# Tuning a nanobody against a bacterial glutaredoxin

The starting design is a 123-residue nanobody (VHH) that sits against a glutaredoxin family protein from Betaproteobacteria, using all three CDR loops and part of its framework. Every structure and effect described here comes from a computational prediction, with nothing measured.

Target sequence: MPSMKLTLLSRSCCHLCSDMEAALAPLVDEFGVELEVLDVDDDAALLEVYDELVPVLLHDGVELCHYFLDVGRVRDHLRAMSSPIARQPSPSPSANGS

Starting nanobody: QVQLVESGGGLVQAGGSLRLSCAASGRTFSRYLMAWFRQAPGKEREFVAAVTSGGGTYYADSVKGRFTISRDNAKNTVFLQMNSLKPEDTAVYYCAAIDISASYGRSLDDYYWGQGTQVTVSS

Here is the predicted structure of the unmutated complex.
């Protein structure tokens, strides 16, 4: 079964980054997603954009959250992307108003 | 380098309110992201709320609309106003100061923690 890929923009010796990666583990397991971890200090373009925002969780270049994992938002996003019906290309308002 | 002391915890009835305070001492308070975390028995510590030096706020989904974080940089104090409390909010609440600057990789000051204050919400 093909899985989605999430990208965590991270940095060495970053406690927020380590905490977000650890908090992601249950979601990664639940949905079988691939988690790619990139160090912003290895890429000048990433550093220029994300330096003060790390850690950042992305899917297909779209930010899901930064600094702290928004578990509800990420779970809802992953559920929506796993459903054949939810693959519609329309902009959607926030489902929960949270 | 930063010392944090929480206060304001206690026992409260469901539906009630509490206001937690966290007094910071030491180096420049105004540069840190200030946060509240909580830990219930048998559970992992979880994020509750945060406020940046510029005043941006972040909340866990479980507390949005009920809790409000704020900071007073002149008094080196961060607050958590907790309204509409539920038994599920029962936990030890920890204040944290977090250095998110680009130079943090060689520093011991990424996270500073308080001792915690107990909040108990009875049915």
């Amino acid at each position: 079964m093909p899985s989605m890929k999430l990208t965590l923009l991270s940095r060495s010796c970053c406690h927020l980054c380590s905490d977000m990666e650890a908090a992601l583990a249950p979601l990664v397991d639940e949905f079988g997603v691939e988690l790619e971890v990139l160090d912003v200090d290895d890429d000048a373009a990433l550093l220029e954009v994300y330096d003060e925002l790390v850690p950042v969780l992305l899917h297909d270049g779209v930010e899901l959250c930064h600094y702290f994992l928004d578990v509800g938002r990420v779970r809802d996003h992953l559920r929506a992307m796993s459903s054949p019906i939810a693959r519609q290309p329309s902009p959607s308002p926030s489902a929960n108003g949270s | 380098q930063v010392q944090l002391v929480e206060s304001g915890g206690g026992l409260v009835q469901a539906g009630g309110s509490l206001r937690l305070s966290c007094a910071a001492s030491g180096r420049t308070f105004s540069r840190y992201l200030m946060a509240w975390f909580r830990q219930a028995p048998g559970k992992e510590r979880e994020f509750v709320a945060a406020v940046t030096s510029g005043g941006g706020t972040y909340y866990a989904d479980s507390v949005k609309g009920r809790f409000t974080i704020s900071r007073d940089n002149a008094k080196n104090t961060v607050f958590l106003q907790m309204n509409s409390l539920k038994p599920e909010d029962t936990a030890v609440y920890y204040c944290a100061a977090i250095d998110i600057s680009a130079s943090y990789g060689r520093s011991l000051d990424d996270y500073y923690w308080g001792q915690g204050t107990q909040v108990t919400v009875s049915s």

Numbering runs sequentially along each chain, without an antibody scheme. Target Phe68 is surrounded by binder Leu33, Phe37, Phe47, Ala50 and Ile98, while neighbouring Tyr67 meets binder Leu33, Tyr58 and Ile100. Tyr58 also hydrogen-bonds to target His66. Binder Ile98 and Tyr111 reach the target helix carrying His15 and Leu16. Target Asp70 forms a salt bridge with binder Lys64 but lies near the like-charged binder Asp61.

Each round makes swaps in the current lead, meaning the best binder so far.

## Round 1: p.Ala102Ser and p.Ser107Tyr

The model estimates that p.Ala102Ser with p.Ser107Tyr, both in CDR3, boosts binding. Ser102 keeps alanine's light contact with target Arg11 and Asp51 and adds target Glu52. Tyr107 grazes target Cys13, where serine had no steady partner. A new hydroxyl near acidic groups or a ring with longer reach could each help, and both swaps carry forward.

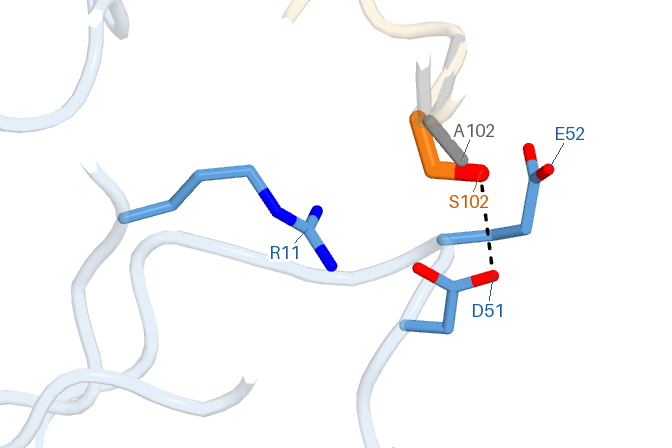
p.Ala102Ser, with the old side chain gray, the new one orange, and target Arg11, Asp51 and Glu52 blue. Throughout, dashed lines are the polar contacts of just the one model drawn; some don't hold up in repeat predictions, and the text doesn't count them.

## Round 2: p.Ala50Ile and p.Tyr58Gln

The variant with p.Ala50Ile and p.Tyr58Gln has far lower predicted affinity than the current lead. In the lead, both CDR2 residues touch target Phe68, and Tyr58 also engages target His66 and Tyr67. The variant cannot be placed reliably, so crowding at 50 and loss of the ring at 58 are only candidate causes. Neither swap stays.

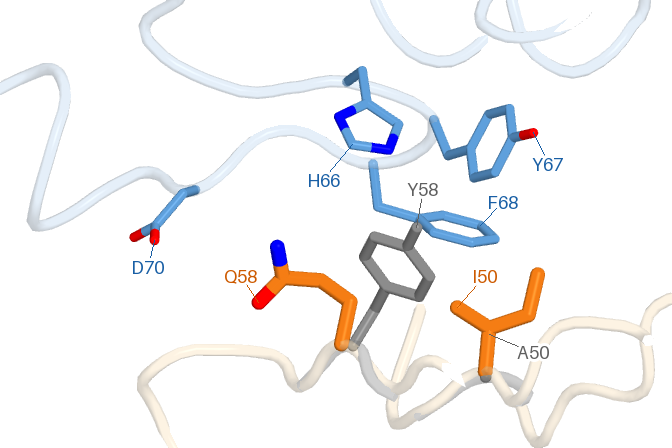
p.Tyr58Gln and p.Ala50Ile laid onto the earlier pose, beside target His66, Tyr67, Phe68 and Asp70.

## Round 3: p.Arg31Thr

In CDR1, p.Arg31Thr yields a binder expected to grip far less firmly than the current lead. Arg31 has no consistent target contact, yet replacing it leaves no dependable binding pose. The contacts do not explain this, and arginine stays.

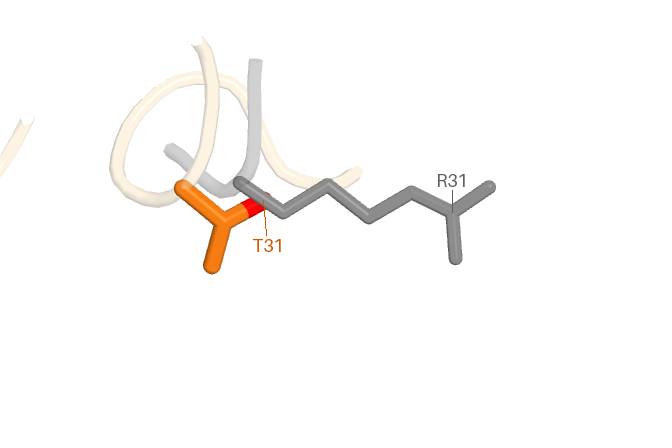
p.Arg31Thr, with no target residue close enough to draw.

## Round 4: p.Thr52Glu

With p.Thr52Glu in place, the binder is predicted to outperform the current lead. Threonine at this CDR2 position only skims target Tyr67, whereas glutamate lies against it. The longer side chain probably offers the ring more surface, since glutamate has two methylene groups below its charge. The swap is kept.

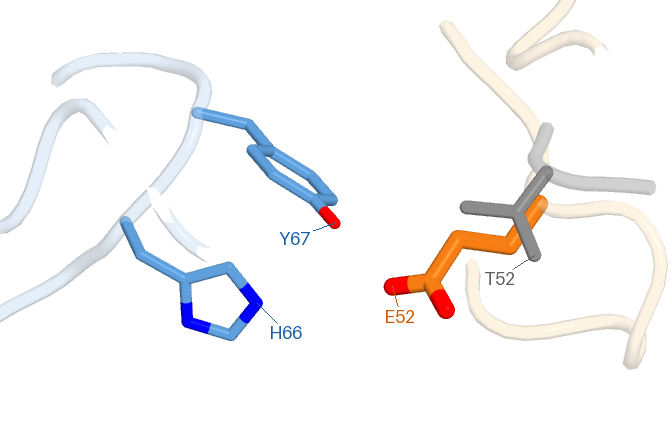
p.Thr52Glu beside target His66 and Tyr67.

## Round 5: p.Tyr104His

Relative to the current lead, p.Tyr104His leaves the modelled association about the same. This CDR3 tyrosine brushes target Asp41 and Leu47, while histidine brushes Arg11 and Asp41. Trading one marginal contact for another seems to matter little, and Tyr104 remains.

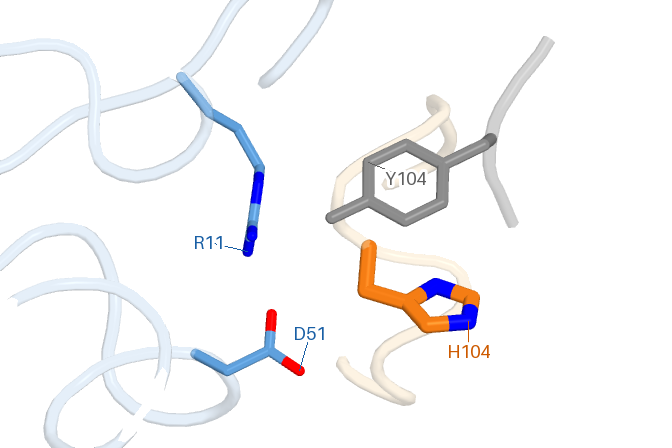
p.Tyr104His near target Arg11 and Asp51, with the old binder laid onto the new pose.

## Round 6: p.Leu33Lys

The model estimates that p.Leu33Lys sharply diminishes binding. Leu33 in CDR1 rests against target Tyr67 and Phe68, and the lysine variant finds no convincing pose. The likely problem is the cost of burying a charge where a hydrocarbon side chain suits the two rings. Leucine stays.

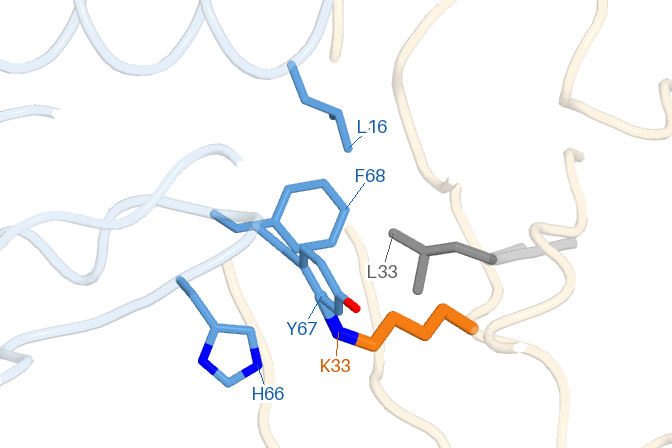
p.Leu33Lys with target Leu16, His66, Tyr67 and Phe68.

## Round 7: p.Gly54Asp

The p.Gly54Asp variant's computed affinity appears about equal to the current lead's. Neither residue at this CDR2 position makes lasting contact with the target, which fits a tolerant site outside the interface. The lead is unchanged.

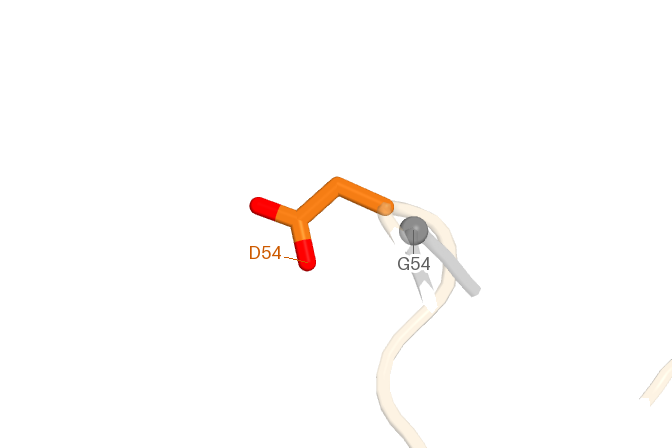
p.Gly54Asp, with no target residue within drawing range.

## Round 8: p.Ser102Arg and p.Arg106Tyr

Together, p.Ser102Arg and p.Arg106Tyr yield a binder predicted to hold less firmly than the current lead. Where Ser102 just grazes target Arg11, Arg102 presses against it and forms salt bridges with target Asp41 and Asp51. Tyr106 gains a faint contact with target Cys13 that arginine lacked. Repulsion from Arg11 may outweigh the salt bridges, though either CDR3 swap could be responsible. Both are dropped.

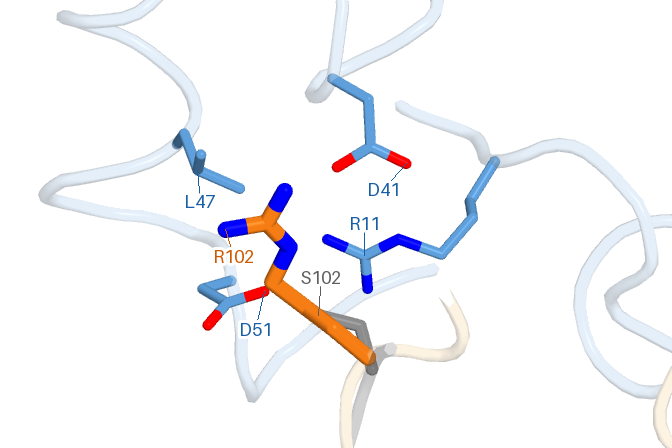
p.Ser102Arg among target Arg11, Asp41, Leu47 and Asp51.

## Round 9: p.Gly54Asp and p.Tyr58His

With p.Gly54Asp and p.Tyr58His in place, the binder beats the current lead in the prediction. Asp54 still has no steady partner. His58 keeps tyrosine's contacts with target Tyr67 and Phe68, lies against His66, and hydrogen-bonds to that residue's backbone. Binder Glu52 also gains a hydrogen bond to His66, while binder Tyr111 loses target Leu16.

Since p.Gly54Asp alone is neutral, histidine is the likelier contributor, perhaps because a smaller polar ring fits this edge more closely. Both swaps carry forward.

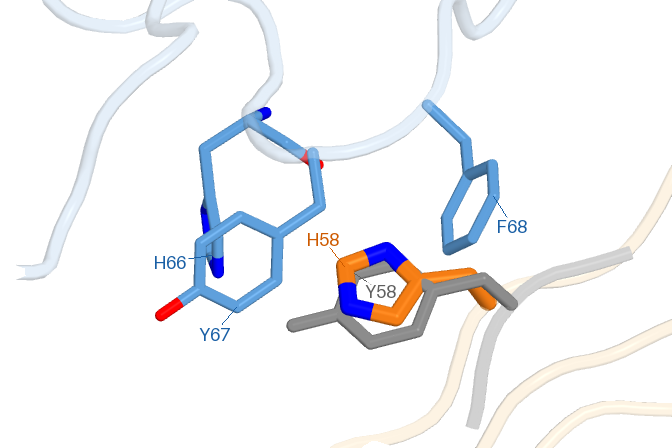
p.Tyr58His against target His66, Tyr67 and Phe68.

## Round 10: p.Ser103His and p.Asp109His

Relative to the current lead, p.Ser103His with p.Asp109His weakens the predicted association. In CDR3, position 103 loses its slight touch on target Asp41, while 109 still skims target His15. Elsewhere, binder Tyr107 gains target Arg11, and binder Tyr111 gains target Leu16 and a hydrogen bond to Asp19. These contacts do not account for the decline, and both swaps are discarded.

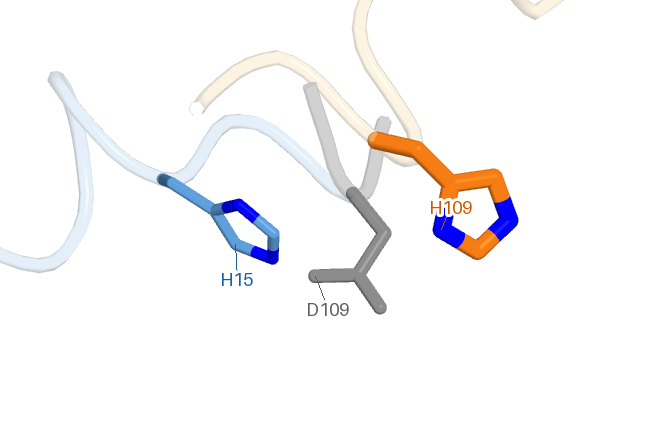
p.Asp109His next to target His15.

## Round 11: p.Ile98Leu

By the model's estimate, p.Ile98Leu reduces binding. Both isomers contact target Leu16 from CDR3, but binder Tyr111 loses its hold on target His15. Moving the side-chain branch may disturb neighbouring packing, even though hydrophobicity hardly changes. Ile98 is retained.

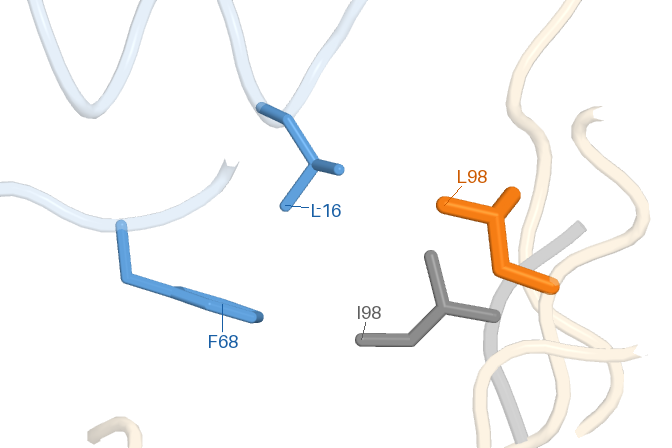
p.Ile98Leu with target Leu16 and Phe68.

## Round 12: p.His58Asn and p.Ile100Phe

The variant carrying p.His58Asn and p.Ile100Phe shows much lower computed affinity than the current lead. Asn58 gives up histidine's contacts with target His66, Tyr67 and Phe68, while Phe100 in CDR3 keeps target Tyr67 and adds Leu16.

The pose shifts. Binder Ala35 and Phe37 meet Phe68, and binder Asp61 gains a backbone hydrogen bond with target Asp70, but binder Glu52 loses its bond to His66 and Lys64 its salt bridge. Either the missing ring at 58 or the added bulk at 100 could drive this. Neither is kept.

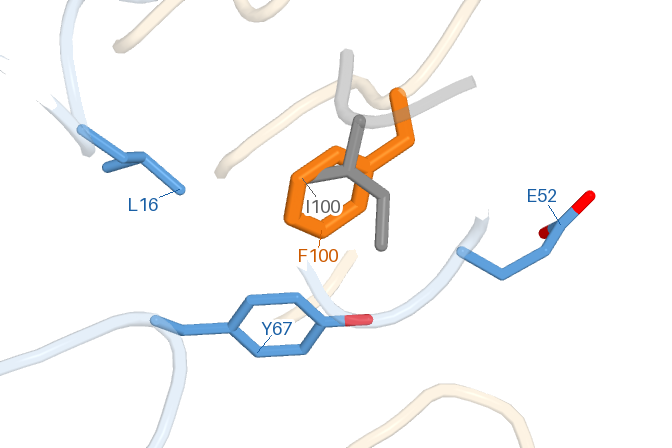
p.Ile100Phe near target Leu16, Glu52 and Tyr67.

## Round 13: p.Ala50Leu

On its own, p.Ala50Leu gives a binder expected to grip much more loosely than the current lead. Alanine's methyl group sits against target Phe68, and with leucine no trustworthy pose emerges. There is probably no room for more, which also fits the isoleucine variant in round 2. Ala50 stays.

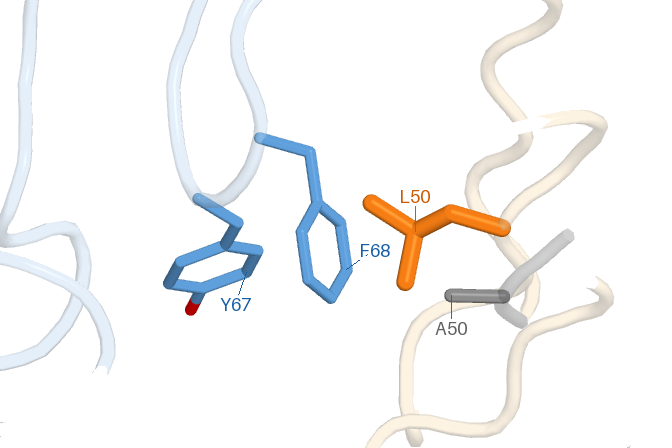
p.Ala50Leu facing target Tyr67 and Phe68.

## Round 14: p.Asp109Asn

With p.Asp109Asn in place, the binder is predicted to roughly match the current lead. Both side chains only brush target His15, suggesting that the negative charge contributes little in this pose. Asp109 remains.

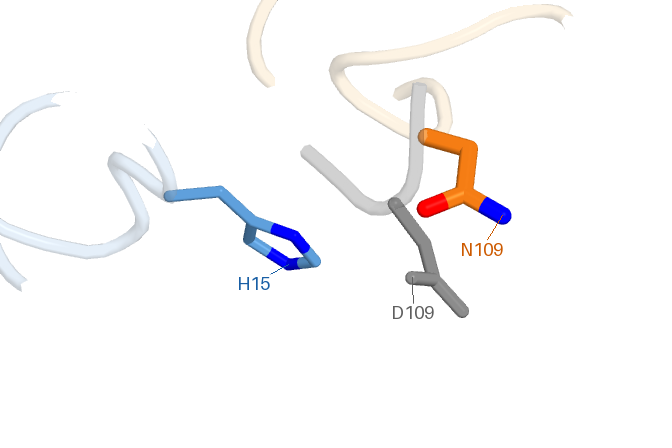
p.Asp109Asn beside target His15.

## Round 15: p.Leu108Ser

Relative to the current lead, p.Leu108Ser greatly strengthens the modelled association. Leucine has no stable target contact and serine merely grazes target Cys13, but other contacts appear. Binder Ile100 reaches target Leu16, binder Ser102 gains a backbone hydrogen bond with target Glu52, and binder Asp61 meets target Val71. A small polar residue plausibly lets CDR3 settle closer, making the benefit mostly indirect. The swap is kept.

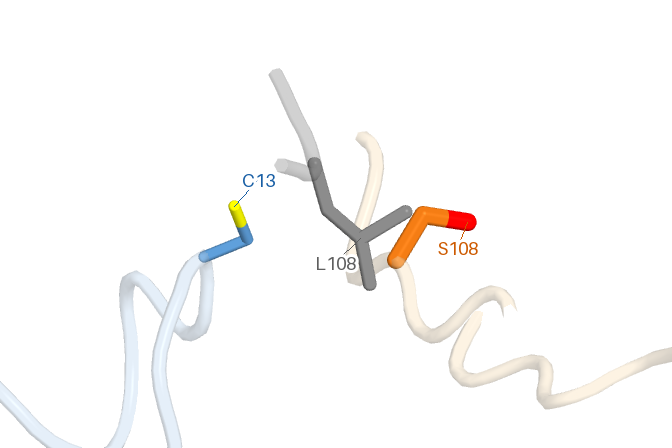
p.Leu108Ser near target Cys13.

## Round 16: p.Ser102Tyr

The model estimates that p.Ser102Tyr greatly diminishes binding. Ser102 by now hydrogen-bonds to target Asp51 and nestles against target Glu52 with a backbone hydrogen bond. Tyrosine trades all this for contact with target Arg11. Binder Tyr107 also loses target Val54, and binder Asp109 loses a backbone hydrogen bond with target His15. The ring probably pushes the loop out of place, so serine stays.

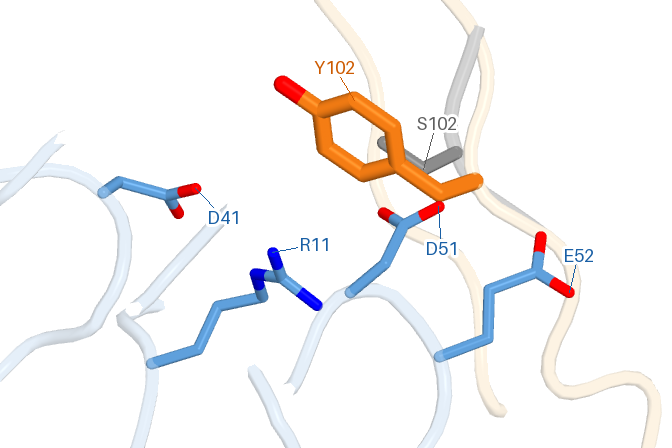
p.Ser102Tyr among target Arg11, Asp41, Asp51 and Glu52.

## The resulting design and what the target wants

The best design is the round 15 lead, predicted to bind far better than the start and modelled with a confident interface. It carries p.Thr52Glu, p.Gly54Asp, p.Tyr58His, p.Ala102Ser, p.Ser107Tyr and p.Leu108Ser.

Final nanobody: QVQLVESGGGLVQAGGSLRLSCAASGRTFSRYLMAWFRQAPGKEREFVAAVESDGGTHYADSVKGRFTISRDNAKNTVFLQMNSLKPEDTAVYYCAAIDISSSYGRYSDDYYWGQGTQVTVSS

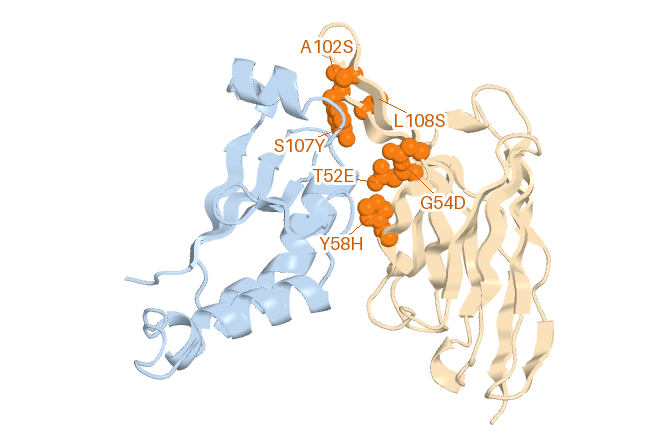
The final complex, with the target pale blue, the binder pale orange, and side chains that differ from the start as orange spheres.

The predictions favor a close hydrophobic fit around target Tyr67 and Phe68, supplied by binder Leu33, Phe47 and a small Ala50, with Ile98 and Ile100 covering target Leu16. Beside this core they favor polar partners: binder Glu52 and His58 hydrogen-bond to target His66, and binder Lys64 pairs with target Asp70.

In CDR3, they favor serine at 102, facing target Asp51 and Glu52, and serine over leucine at 108. In that arrangement, binder Tyr107 spreads across target Arg11, Cys13, Cys14 and Val54, while binder Asp109 hydrogen-bonds to the helix backbone at target His15 and Leu16.

The predictions argue against lysine at binder position 33, bulk at 50 or 102, leucine at 98 and, for unclear reasons, threonine at 31. Keeping a ring at 58 also looks prudent, although its removal is only tested alongside other swaps.